Substitutions in a minibinder against Lotus japonicus asparagine synthetase 2

The target was the glutamine amidotransferase type-2 domain of glutamine-hydrolyzing asparagine synthetase 2 from Lotus japonicus.

Target sequence: CGILAVLGCSDDSQAKRVRVLELSRRLKHRGPDWSGLHQHGDNFLAHQRLAIVDPASGDQPLFNEDQSIIVTVNGEIFNHEELRKQLPNHKFRTGCDCDVIAHLYEEHGENFVDMLDGIFSFVLLDTRDNSFLVARDAIGVTSLYIGYGLDGSVWIASELKGLNDDCEHFELFPPGHLYSSKEK

Starting minibinder sequence: LRRELRRVRREIRRIVMMLSFARHQEMMYMQMNRRARRNAHGSDEDMFMIFMYGRMADMYYEMIMYLQMRLFRLFRRRFMLREMIRRLQ

Computed backbone of the complex, before any changes:
Amino acid sequence: CGILAVLGCSDDSQAKRVRVLELSRRLKHRGPDWSGLHQHGDNFLAHQRLAIVDPASGDQPLFNEDQSIIVTVNGEIFNHEELRKQLPNHKFRTGCDCDVIAHLYEEHGENFVDMLDGIFSFVLLDTRDNSFLVARDAIGVTSLYIGYGLDGSVWIASELKGLNDDCEHFELFPPGHLYSSKEK
Amino acid sequence: LRRELRRVRREIRRIVMMLSFARHQEMMYMQMNRRARRNAHGSDEDMFMIFMYGRMADMYYEMIMYLQMRLFRLFRRRFMLREMIRRLQ
Repeated sequence: CGILAVLGCSDDSQAKRVRVLELSRRLKHRGPDWSGLHQHGDNFLAHQRLAIVDPASGDQPLFNEDQSIIVTVNGEIFNHEELRKQLPNHKFRTGCDCDVIAHLYEEHGENFVDMLDGIFSFVLLDTRDNSFLVARDAIGVTSLYIGYGLDGSVWIASELKGLNDDCEHFELFPPGHLYSSKEK
Repeated sequence: LRRELRRVRREIRRIVMMLSFARHQEMMYMQMNRRARRNAHGSDEDMFMIFMYGRMADMYYEMIMYLQMRLFRLFRRRFMLREMIRRLQ
């Protein structure tokens, strides 16, 4: 499974879309060449998946009810059933354990991350104010890297192949860390 | 059950250390490969350096994938053991 997000692009969006699709193909995949790509304004989120939990509902990105909150994620949320009980007013689109992420953000803002008992690397886009949130579990079981494009875009990838040729500077996203676009 | 939980926690720490090392090594060799590609003049030595750094990065990538799989299994077991202990209380 692989994540590639390019956020806050200022360059030509058509060329960037083509580049993101090319890069997402380089991420390791198993079985059919199948991926989810979502663009909202200057923001791109791509994911390649293994259909292990629910093949019919495994597509990413994941959305809340009105699709204002968009999430791409690698991981497993062990306490998802308990978390669903705390969200009775929400309609879950899939059986995916990670569906809770969008709804928890909606209810609790950025503070929800501490509620997760699991393994995760995720990128969350809030289309209401064009903000984004990047988070990684305290151990950092799944790889996650952050880089910066020449156009000022923020690049988030689960594999170095996703950003090595497009970002002059990149680094490992720190485990247990939360990056909020609202903070300086 | 608590003894097994301690064993799982120790192995998690060991794998995390190995992953940290492997991730830094992959990054270093990817950057060295990129520099070698940018500085290449087409010589056989240039091509061997590009190939060598790329192969090293690939080796660490495969190590990372293997260690991640092991760590996933350990985390699932840790979760199960914690649940079993909780139920006995």

Every structure and outcome here was predicted by a model, and none was checked by experiment.

The first mutant carried R34Q, in the binder's first helix, where the arginine had hydrogen-bonded to the target backbone at N164, C167 and E168. The result was a predicted loss. Glutamine kept only the bond to N164, and binder R38 lost its salt bridge to target E168. With little nearby to compensate, this end of the interface was probably held less firmly.

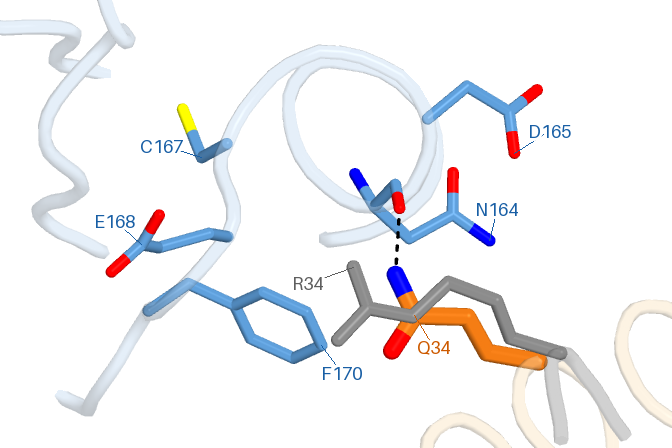
R34Q near target N164, C167 and E168, with the old side chain in gray, the new one in orange and target residues in blue. These views use one predicted model apiece and draw its polar contacts as dashes; the text counts only contacts that most of the models share.

In the second helix, Q68W replaced a glutamine that hydrogen-bonded to both the backbone and side chain of target S143. A large predicted loss followed. Tryptophan lay against target V141 and T142 but made neither bond, which suggested that bulk was a poor substitute for a polar partner to the serine.

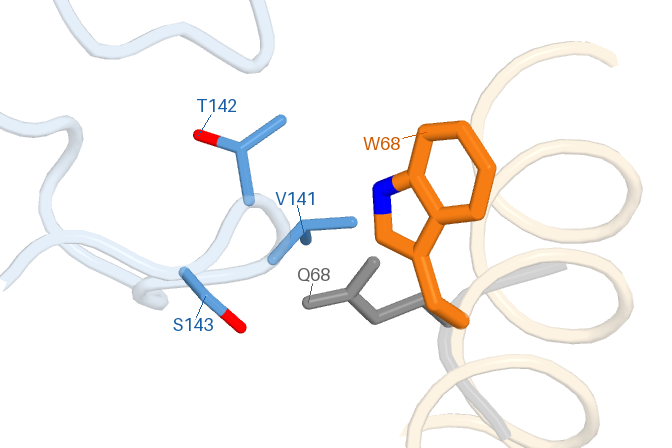
Q68W beside target V141, T142 and S143.

Y61E changed a binder tyrosine that rested against target E159 and hydrogen-bonded to it. This mutant showed a predicted loss. The new glutamate put a negative charge beside E159, so repulsion had probably replaced a favorable pairing.

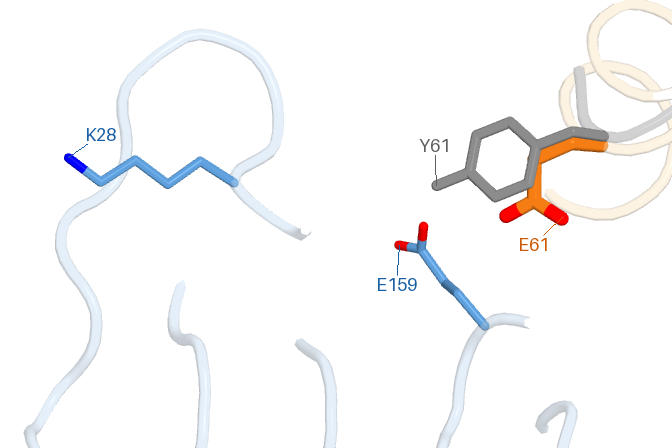
Y61E with target K28 and E159.

Next came Q31V, R34Y and F72T together. In the parent sequence, Q31 touched target F170, R34 bonded to the target backbone around N164, and F72 covered target I119, V141 and T142. The predicted loss was large. Valine only grazed F170, tyrosine hardly reached target D165, and threonine retained just I119. Contacts thinned along both helices, so no single substitution could be blamed.

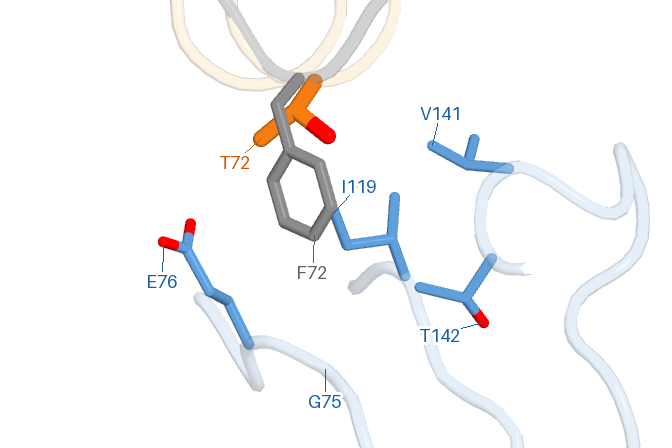
F72T among target I119, V141 and T142.

M27Y was paired with R34T, changing a methionine nestled among target Y145, L160, F170, E171 and L172, along with the backbone-binding arginine. The prediction was essentially unchanged. Tyrosine kept L160, F170 and E171 and added a hydrogen bond to the F170 backbone, while threonine and binder R38 both bonded to target N164. These bonds may have offset those given up, but the parent sequence stayed.

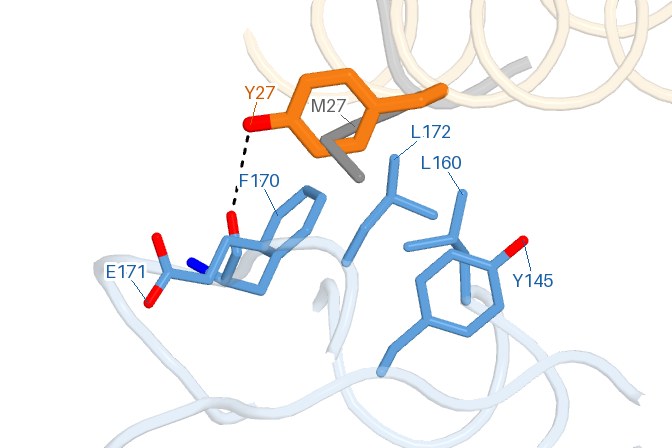
M27Y with target Y145, L160, F170, E171 and L172.

Another mutant combined R23Q, Q31R and R34Q. Binder R23 had hydrogen-bonded to target S143 and the backbone of G140 and V141, while binder Q31 and R34 met the target stretch from N164 to F170. The combination gave a predicted loss. The new Q23 touched only target L172, R31 bonded to the F170 backbone, and Q34 bonded to N164 and C167 but not E168. R34Q may have contributed, given its effect alone.

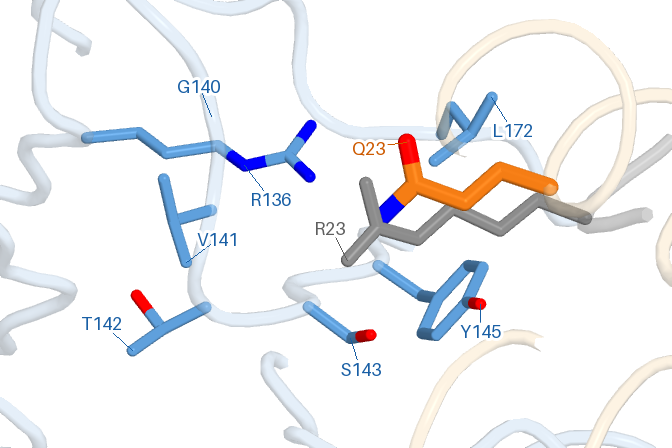
R23Q, from the triple mutant, near target G140, V141, S143 and L172.

R23Q was then made by itself. For all its hydrogen bonds, the arginine had sat close to another positive charge, target R136. There was no clear predicted change. Glutamine kept a bond to target S143 and contact with L172, while binder V16 and L19 settled against target I139 and V141. Relief from repulsion and the added packing plausibly balanced the missing backbone bonds.

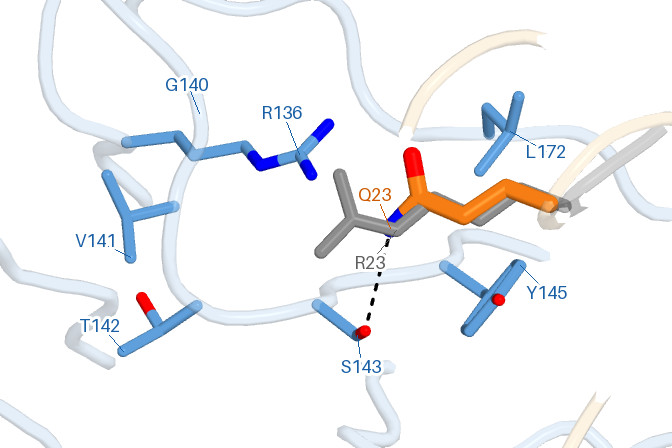
R23Q with target R136, S143 and L172.

R23D reversed the charge of that same arginine beside target R136. Again the prediction hardly moved. Aspartate formed a salt bridge with R136 and a hydrogen bond with target Y145, but gave up the bonds to G140, V141 and S143, apparently an even trade.

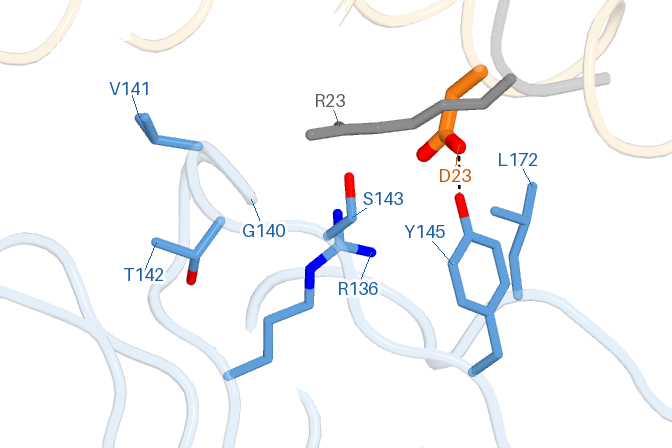
R23D with target R136, Y145 and L172.

R23W, E26I and L71T changed that arginine, a glutamate lying against target L160, and a leucine touching target V141. Together they produced a large predicted loss. Tryptophan contacted target G140, S143, Y145 and L172, and threonine still met V141, but isoleucine merely brushed Y145. Binder M27 and M30 also shed contacts, so the first helix may have sat less well, although the cause was not isolated.

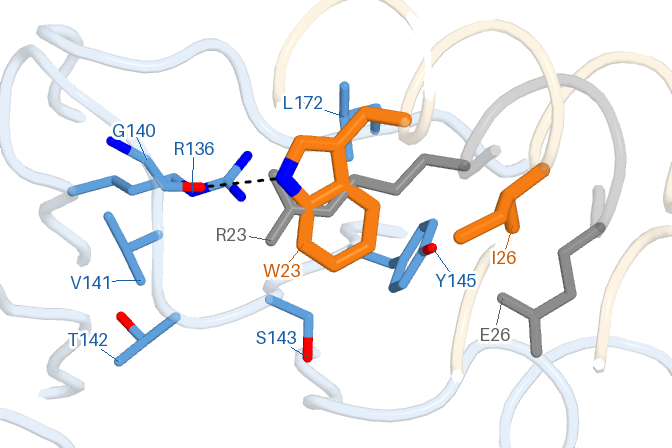
R23W and E26I near target G140, S143, Y145 and L172.

F79Y added a hydroxyl to a ring in the binder's second helix that leaned on target F78. It brought a slight predicted gain. Tyrosine preserved that contact, hydrogen-bonded to the F78 backbone and reached target D117, so the benefit probably came from adding a polar bond without sacrificing packing. This mutant became the parent sequence.

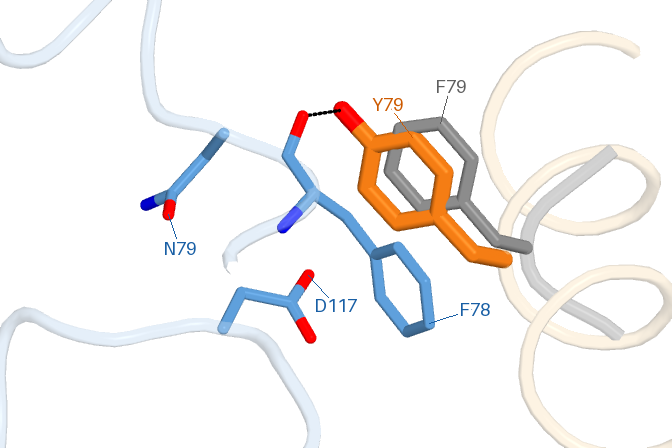
F79Y beside target F78, N79 and D117.

On that background, R23V replaced the arginine that bonded to target G140, V141 and S143. Neither a gain nor a loss was evident in the prediction. Valine touched only target L172, while binder V16 and L19 again met target I139 and V141. The arginine's bonds thus seemed dispensable, perhaps because its charge carried a cost near target R136.

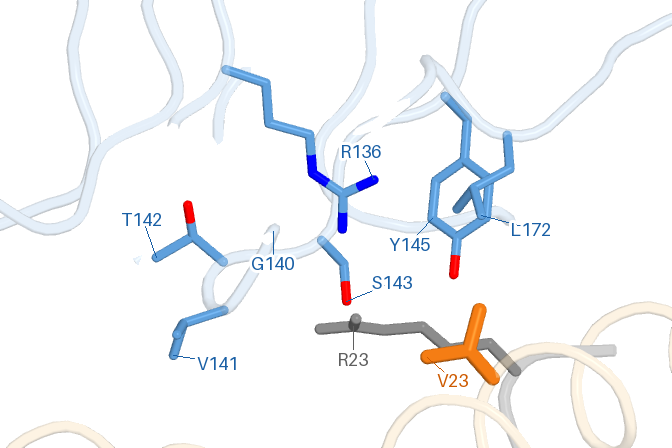
R23V with target R136, S143 and L172.

Q31M and F72L altered the binder's glutamine on target F170 and its phenylalanine, which now lay against target G75, E76 and I119. The pair was predicted to be about level with the parent sequence. Methionine maintained the F170 contact and leucine held on to I119, suggesting that a smaller hydrophobic residue could serve at binder position 72, at least in this pairing.

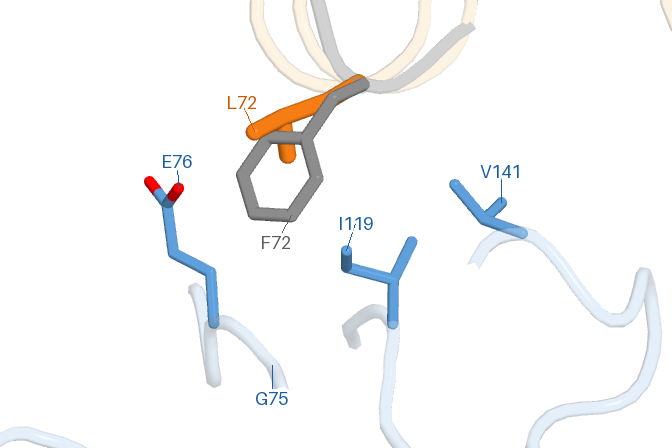
F72L near target G75, E76 and I119.

Q68F returned to the binder glutamine that hydrogen-bonded to target S143. The model gave a predicted loss. Like tryptophan, phenylalanine rested on target V141 and T142 without bonding to the serine, strengthening the inference that this site needed a polar group.

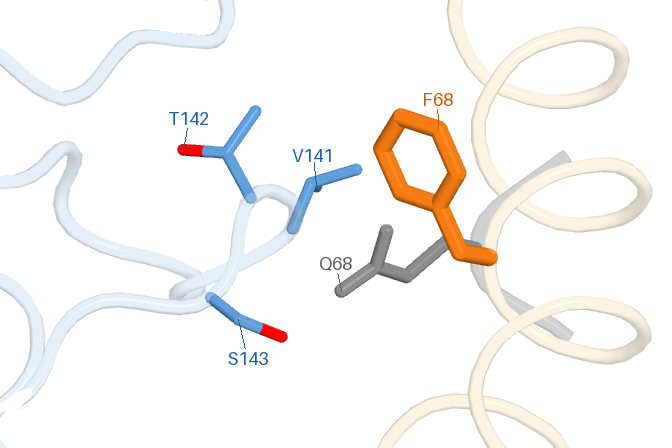
Q68F beside target V141, T142 and S143.

The combination of R23Q, Q31R and R34Q then recurred, now alongside binder Y79. The original residues had contacted the target around S143, F170 and N164, respectively. Once more it led to a predicted loss. This time Q23 kept a bond to S143, but Q34 still missed target E168, and binder R38 lost its salt bridge there. The weaker hold on E168 was a possible cause.

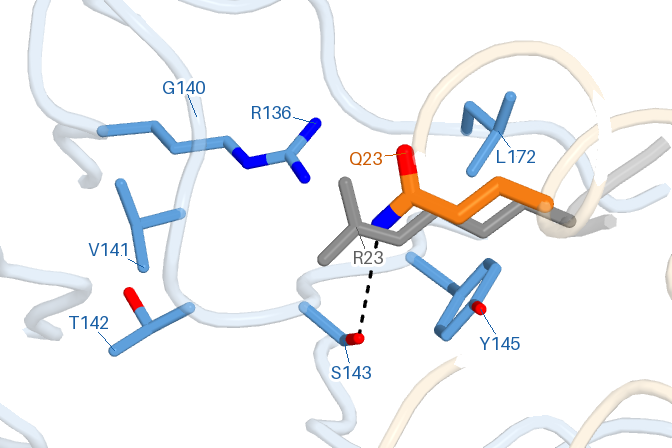
R23Q, from the repeated combination, with target R136, S143 and L172.

R23M and F75M came together, replacing the arginine near target R136 and a phenylalanine set among target F78, I119, I139 and V141. The outcome was a predicted gain. Binder M23 fitted against target S143, Y145 and L172 with no charge conflict, while M75 retained F78, I119 and I139. Flexible, nonpolar side chains may have suited both patches, though neither substitution was tested alone. Both entered the parent sequence.

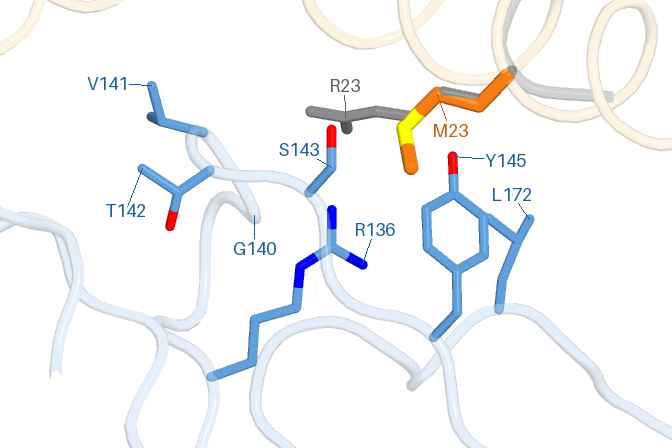
R23M among target R136, S143, Y145 and L172.

The next mutant carried M27V, R34Q and R73P. Binder M27 had touched target L160 and F170 through L172, R34 had bonded to the target backbone at N164, C167 and E168, and R73 had no lasting contact. A predicted gain resulted, and all three were carried forward. Valine met target Y145, L160, E171 and L172, glutamine bonded to N164 and C167, and both it and binder M30 leaned on F170. Repacking around the smaller valine might explain why R34Q was accommodated here despite its loss alone. Proline, which usually strains a helix, made no steady contact, and its role remained unexplained.

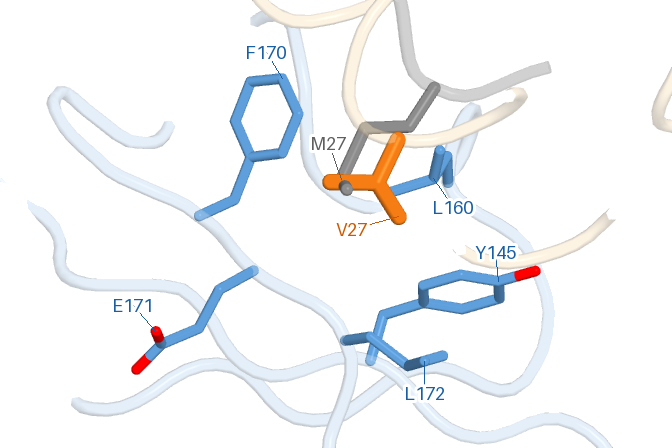
M27V with target Y145, L160, F170, E171 and L172.

I15L and Q68E changed a binder isoleucine with no persistent target partner and the glutamine that now bonded to target S143 and the V141 backbone. The prediction stayed about the same, and neither was kept. Leucine also found no steady partner, while glutamate bonded to the side chain and backbone of S143, probably preserving what the aromatic residues had removed.

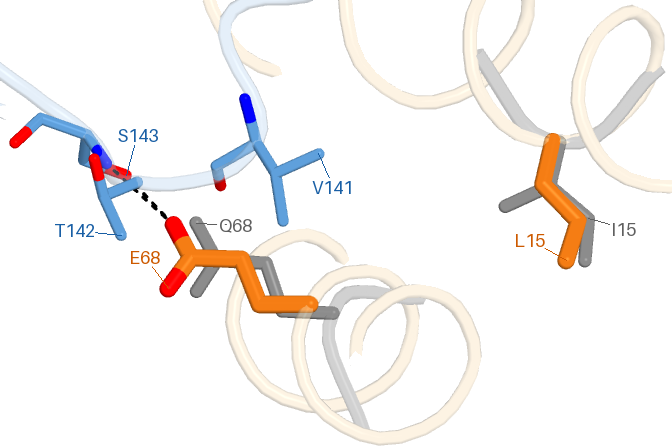
Q68E and I15L, with target V141, T142 and S143.

M30L put a branched side chain in place of a binder methionine that spanned target L160, N164 and F170. It registered a predicted loss. Leucine exchanged N164 for target K161, binder E26 left L160, and binder Y61 lost its hydrogen bond to target E159. The longer, more flexible methionine probably fitted this surface better.

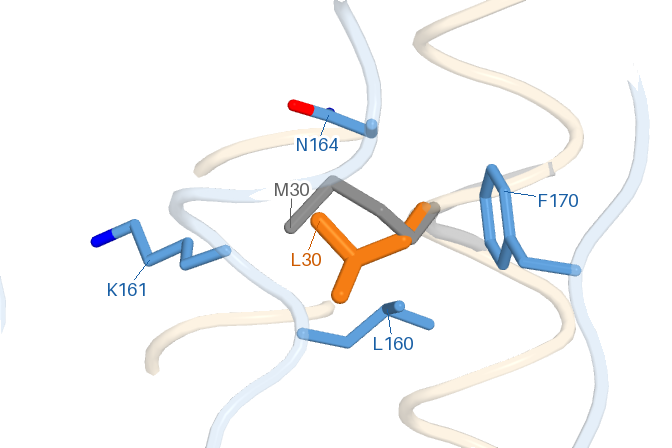
M30L among target L160, K161, N164 and F170.

The best design overall therefore carried R23M, M27V, R34Q, R73P, F75M and F79Y. It showed a large predicted gain over the start, with a confidently modelled interface.

Final sequence: LRRELRRVRREIRRIVMMLSFAMHQEVMYMQMNQRARRNAHGSDEDMFMIFMYGRMADMYYEMIMYLQMRLFPLMRRRYMLREMIRRLQ

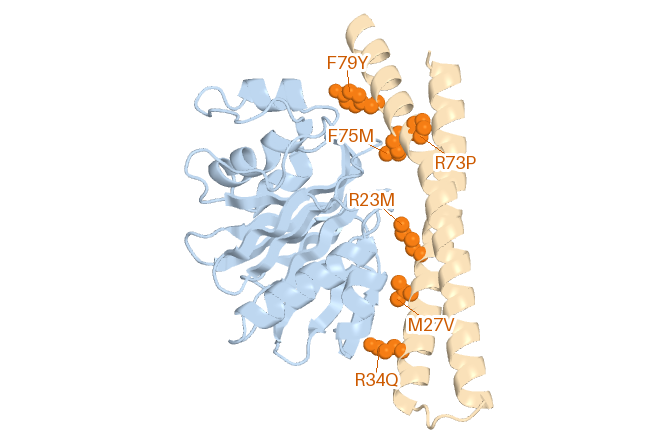
The final complex, with the target in pale blue, the binder in pale orange and side chains that differ from the start as orange spheres.

Taken together, the predictions favored nonpolar packing along both binder helices. In the first, M23, V27 and M30 covered the target surface formed by Y145, L160, F170 and L172, although position 23 tolerated quite different side chains. In the second, F72 and M75 covered target F78, I119, I139 and V141. The substitutions at 23, 27, 34, 73 and 75 arrived in groups, so their individual worth remained uncertain.

Around that packing, the predictions favored hydrogen-bonding side chains on the binder: tyrosine at 61 for target E159, glutamine or glutamate at 68 for target S143, tyrosine at 79 for the target F78 backbone, and a donor at 34 for target N164, with glutamine acceptable only in some surroundings. Binder R37, R76 and R82 formed salt bridges with target D165, E76 and D117, but were never varied. The predictions argued against an aromatic ring at 68, a negative charge at 61, leucine at 30, and combinations that stripped contacts from several of these positions at once.